Side-chain swaps in a nanobody against a Paracoccaceae polyketide cyclase

The target was a polyketide cyclase / dehydrase and lipid transport protein from Paracoccaceae, or possibly one domain of it.

Target sequence: MNETPNDRAADRAADRAEEPTRDRIQRMVDLNATPEAVWAVIGDFSDMGWHPLVRETAPAEIEGAAYRHVTLDDGEVFMERLAETGPRHMTYEIVDAPLPISDHIATLSVTAQGAGCRVFWSALYEPHDGADAWCDKLVAGFYEAGLAALAERFGG

Starting nanobody, numbered sequentially along the chain: QVQLQESGGGLVQAGGSLRLSCAASGRTFSHLARGWFRQAPGKEREFVAAINYFGDSTKYVDSVKGRFTISRDNSKNTVYLEMNSLKPEDTAVYYCGADNAILSLSAEAEEYDYWGQGTQVTVSS

Nothing was measured experimentally; all structures and binding effects are computational predictions.

The first mutant, Asn52→Gly in the nanobody's CDR2, was far inferior by the score to the starting design, which remained the reference, meaning the best design so far. Asn52 had made no steady contact with the target, yet the mutant could not be placed reliably. Glycine may have loosened the loop carrying its contacting neighbours, Tyr53 and Phe54.

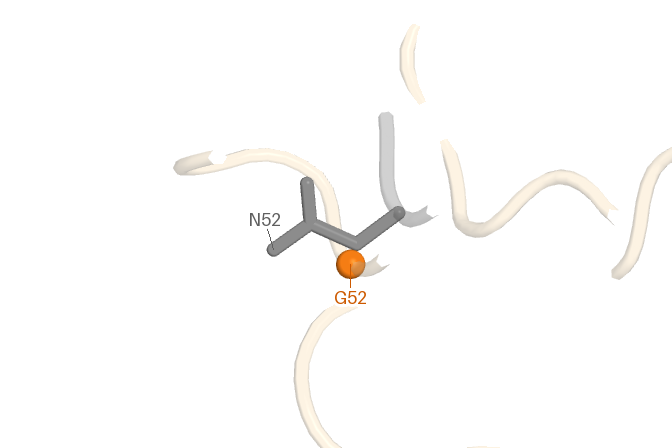
Asn52→Gly, with the old side chain gray and the new one orange; target residues are blue in close-ups, though none is near enough to appear here. Only one of the repeated predictions is pictured each time, with dashes for its possible hydrogen bonds; the discussion ignores those that don't recur across predictions.

Ile102→Tyr, in CDR3, also scored far below the reference. Isoleucine had rested against Gly141 in a target helix, whereas tyrosine left the binding arrangement uncertain. Glycine lets a partner come close to the helix backbone, where a large phenol ring may not have fitted.

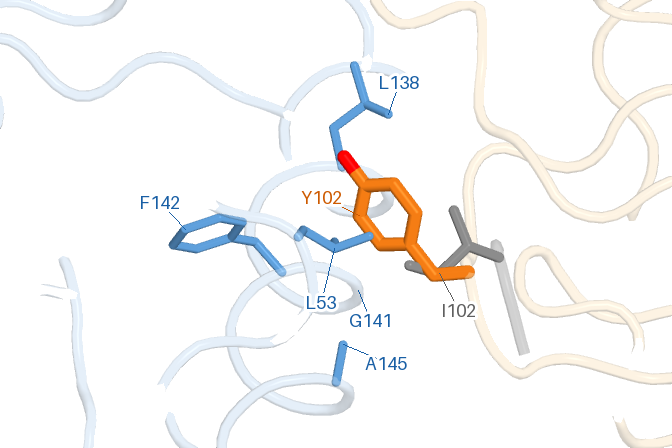
Ile102→Tyr beside target Leu53, Leu138, Gly141, Phe142 and Ala145.

Pairing Asn100→Pro with Ile102→Tyr gave another far inferior mutant. Asn100 had lain against target Trp134, Lys137 and Leu138, and Ile102 against Gly141, but no dependable complex was predicted after the swaps. Proline could have distorted CDR3, although the tyrosine alone had already caused a large drop.

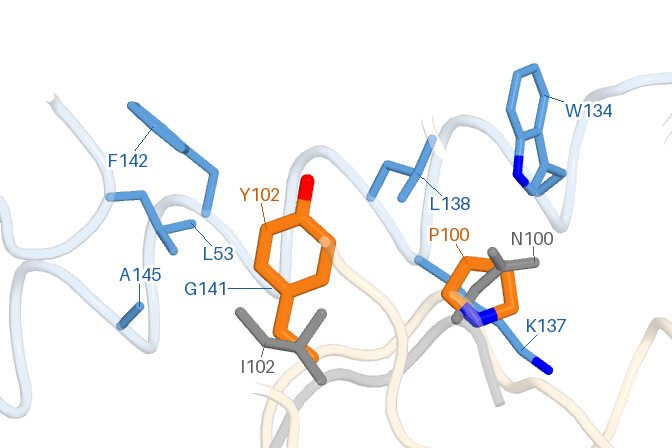
Asn100→Pro and Ile102→Tyr, with target residues including Trp134, Lys137, Leu138 and Gly141.

Asn100→Leu was superior by the score and became the reference. Leucine touched the same target residues as asparagine had: Trp134, Lys137 and Leu138. An indole ring, the hydrocarbon stem of a lysine and a leucine form a largely nonpolar surface, which probably suited leucine better than a polar amide of similar size.

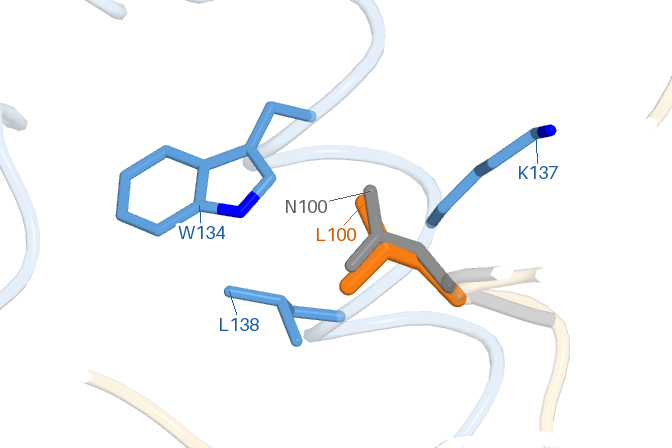
Asn100→Leu with target Trp134, Lys137 and Leu138.

With Leu100 carried forward, Phe29→Gln in CDR1 proved inferior. The phenyl ring had nestled among target Leu72, Glu76, Phe78, Pro98, Leu99 and Leu138, while glutamine leaned on Trp134 instead. Binder Thr28 also lost its contact with Trp134, and binder Ser30 its backbone hydrogen bond to target Asp74. Leaving that mostly hydrophobic patch and disturbing the neighbours plausibly cost more than the new contact returned in this background.

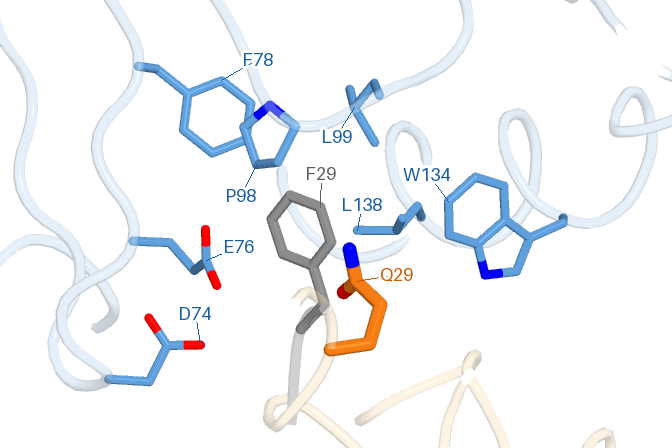
Phe29→Gln amid target Asp74, Glu76, Phe78, Pro98, Leu99, Trp134 and Leu138.

The CDR2 swap Tyr53→His was inferior by a wide margin. Tyrosine had packed against target Leu53 and Asp73 and hydrogen-bonded to the latter; with histidine, the nanobody's position was unresolved. Histidine can donate a hydrogen bond too, but its shorter reach may have kept it from replacing the tyrosine hydroxyl.

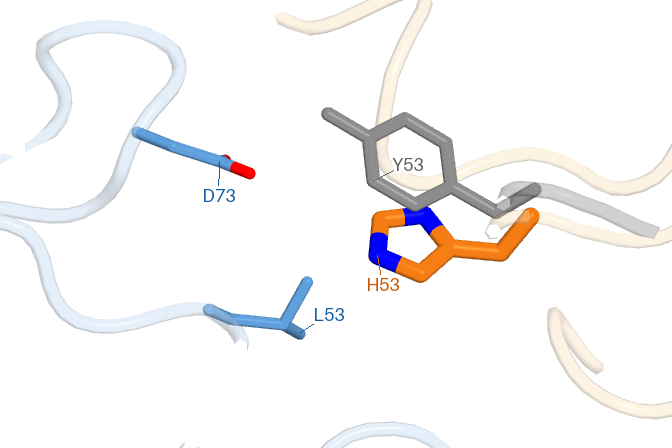
Tyr53→His laid onto the earlier design's pose, with target Leu53 and Asp73.

A mutant combining Phe54→Ala in CDR2 with Leu100→Tyr in CDR3 was far inferior by the score. Phe54 had covered target Pro52, Leu53 and Ala145, and Leu100 the patch around target Trp134. No trustworthy complex emerged for the mutant. Alanine may have left a gap and tyrosine may have crowded the helix, but their effects could not be separated.

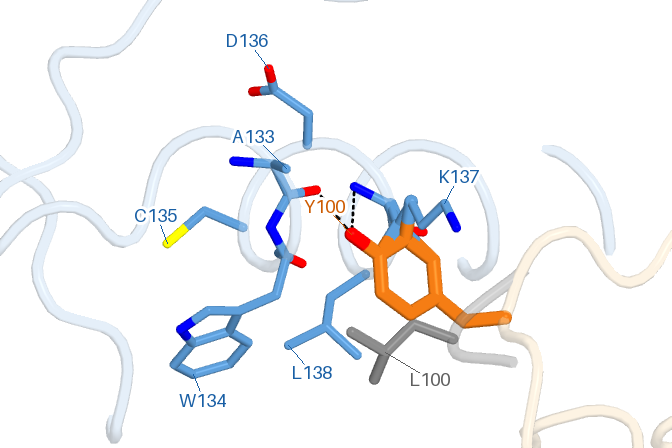
Leu100→Tyr beside the target stretch from Ala133 to Leu138.

Arg27→Lys in CDR1, made together with Leu103→Glu in CDR3, likewise fell far short of the reference. Arg27 had only grazed target Glu76, while Leu103 had rested on target Glu144; the mutant's placement was too uncertain to assign contacts. Lysine preserved the positive charge, whereas glutamate would have brought one carboxylate near another. Repulsion was therefore a reasonable suspect, though neither swap was tested alone.

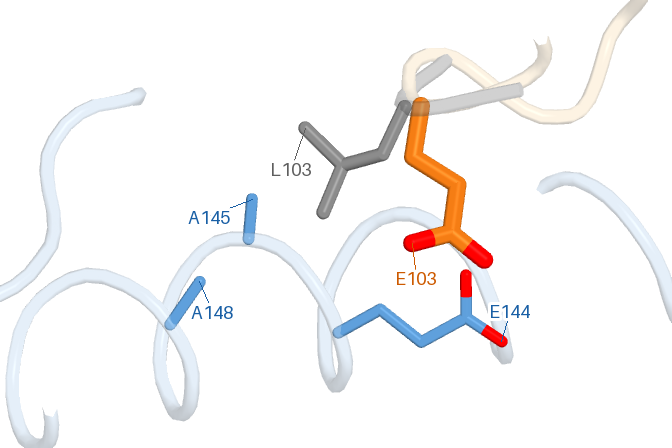
Leu103→Glu laid onto the earlier design's pose, with target Glu144, Ala145 and Ala148.

By the score, Phe54→Leu was far inferior. The ring's packing against target Pro52, Leu53 and Ala145 gave way to an ill-defined complex. Since leucine is also hydrophobic, the result suggested that this site depended on the size or flat face of phenylalanine.

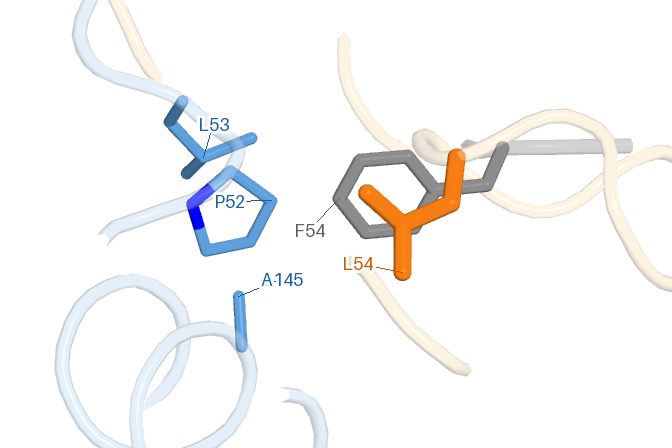
Phe54→Leu with target Pro52, Leu53 and Ala145.

Ile102→Leu came out inferior to the reference. Both isomers touched target Leu53 and Gly141, although binder Thr28 lost its contact with target Trp134. The local contacts did not explain the decline; isoleucine's branching close to the backbone may simply have fitted better.

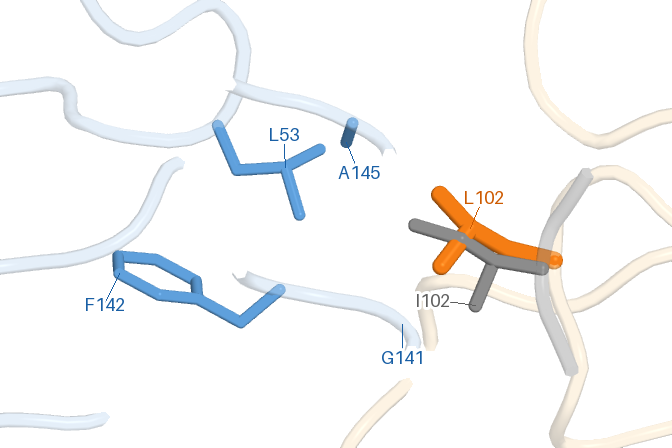
Ile102→Leu with target Leu53, Gly141, Phe142 and Ala145.

Further along CDR3, Glu111→Tyr was also inferior. Glutamate had only brushed target Lys137, tyrosine found no lasting partner, and binder Thr28 again lost touch with target Trp134. Because opposite charges attract without close packing, the acid may have contributed more than its light contact implied.

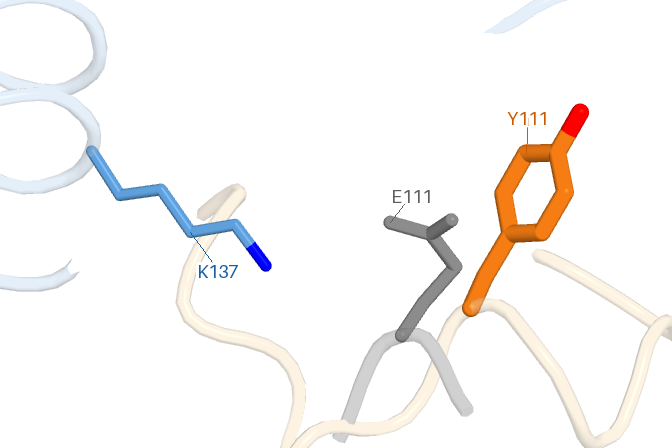
Glu111→Tyr near target Lys137.

The CDR1 pair Phe29→Glu and His31→Gly produced a far inferior score. Phe29 had occupied the patch around target Phe78, while His31 had packed against target Leu53, Leu72 and Asp74 and hydrogen-bonded to Asp73 and Asp74. No convincing binding mode remained. The pair removed both rings and added negative charge near an acidic part of the target, and either swap could have been responsible.

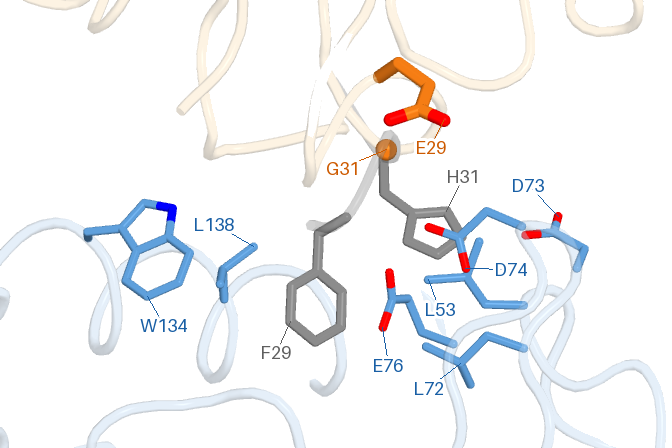
Phe29→Glu and His31→Gly laid onto the earlier design's pose, with target residues including Leu53, Leu72, Asp73, Asp74 and Glu76.

Leu32→Asn, also in CDR1, was superior and joined Leu100 in the reference. Neither side chain made a persistent contact with the target, so the contacts offered no explanation. An indirect effect on the loop presenting the adjacent His31 was one possibility.

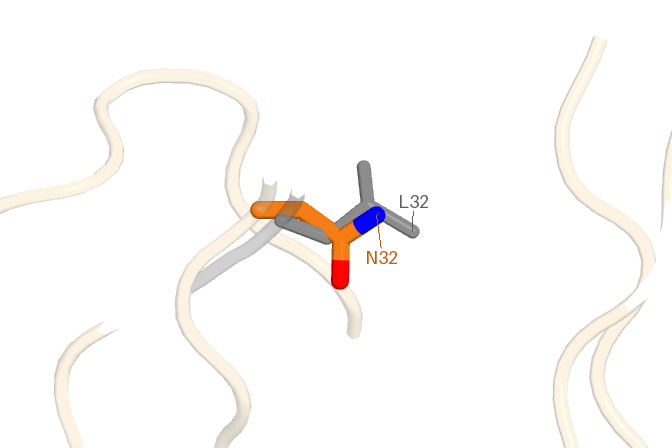
Leu32→Asn, with no target residue close enough to be drawn.

On that background, Phe29→Gln with Leu103→Met was superior by the score, and both swaps were kept. Gln29 again traded the patch around target Phe78 for Trp134. Met103 retained leucine's contact with target Glu144 and also reached Ala145, perhaps because its chain is longer and more flexible. Elsewhere, binder Ala101 gained a contact with target Lys137. Binder Gln1 lost its packing against Trp134, binder Tyr114 its hydrogen bond to that residue, and binder Ser30 its backbone hydrogen bond to target Asp74.

Phe29→Gln alone had been inferior, which made it tempting to credit methionine. However, Met103 was never tested separately, and Asn32 had arrived in the meantime, so the gain could be assigned only to the pair in this setting.

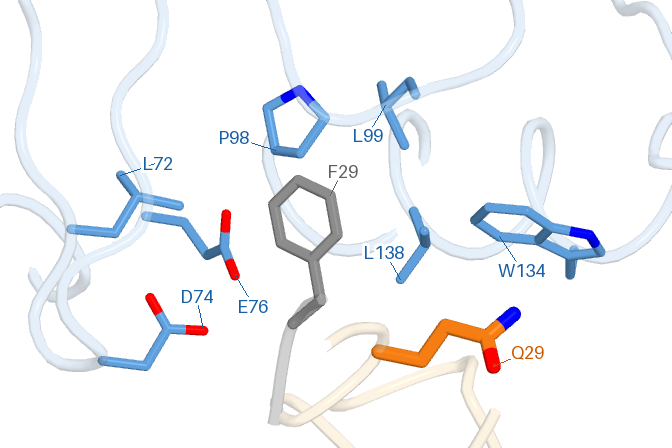
Phe29→Gln with target Leu72, Asp74, Glu76, Pro98, Leu99, Trp134 and Leu138.

Glu111→Gln with Asp113→Val, both in CDR3, was far inferior to the new reference. Glu111 had made a backbone hydrogen bond to target Lys137, and Asp113 had packed against that lysine and formed a salt bridge with it. Without the two acids, the nanobody had no reliable placement. Lost charge pairing was a likely cause, though each swap's share remained unknown.

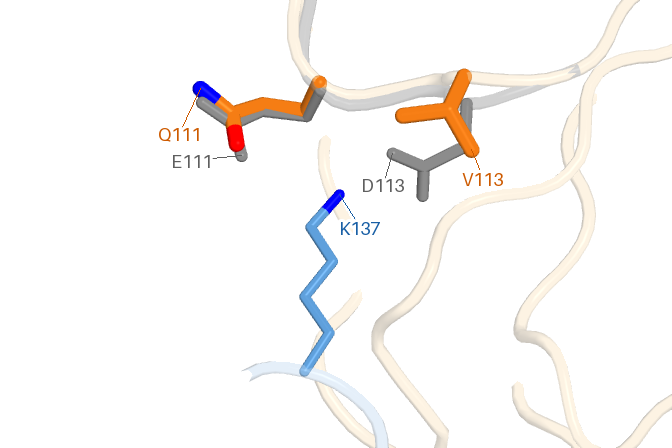
Glu111→Gln and Asp113→Val laid onto the earlier design's pose, with target Lys137.

The best design overall thus carried Phe29→Gln, Leu32→Asn, Asn100→Leu and Leu103→Met. It was far superior to the start by the score, and its interface was predicted with confidence.

Final nanobody: QVQLQESGGGLVQAGGSLRLSCAASGRTQSHNARGWFRQAPGKEREFVAAINYFGDSTKYVDSVKGRFTISRDNSKNTVYLEMNSLKPEDTAVYYCGADLAIMSLSAEAEEYDYWGQGTQVTVSS

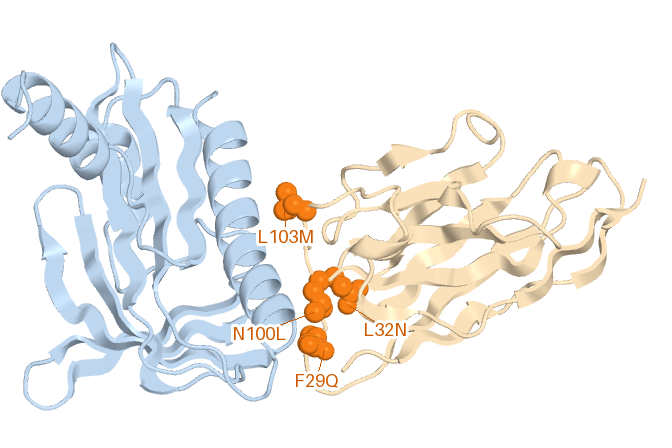
The whole final complex, with the target pale blue, the binder pale orange and the side chains that differ from the start as orange spheres.

Against this target, the predictions favored nonpolar, nonaromatic CDR3 side chains along the helical surface: Leu100 on target Trp134, Lys137 and Leu138, Ile102 on Gly141, and Met103 on Glu144 and Ala145. They also favored acids around target Lys137, with binder Asp99 and Asp113 forming salt bridges and Glu111 nearby. The target's loops were met mainly by rings: binder Phe54 on Pro52 and Leu53, Tyr53 hydrogen-bonding to Asp73, and His31 to Asp73 and Asp74, with Ser30 also bonding to Asp74. Asparagine was preferred at binder position 32 despite making no steady contact, while Gln29 was favored only in the company of Asn32 and Met103.

The predictions argued against glycine at binder position 52, histidine at 53, leucine at 54, tyrosine or leucine at 102, and tyrosine at 111. With less certainty, because the swaps came in pairs, they also discouraged acids at 29 or 103, proline or tyrosine at 100, and removal of His31 or Asp113.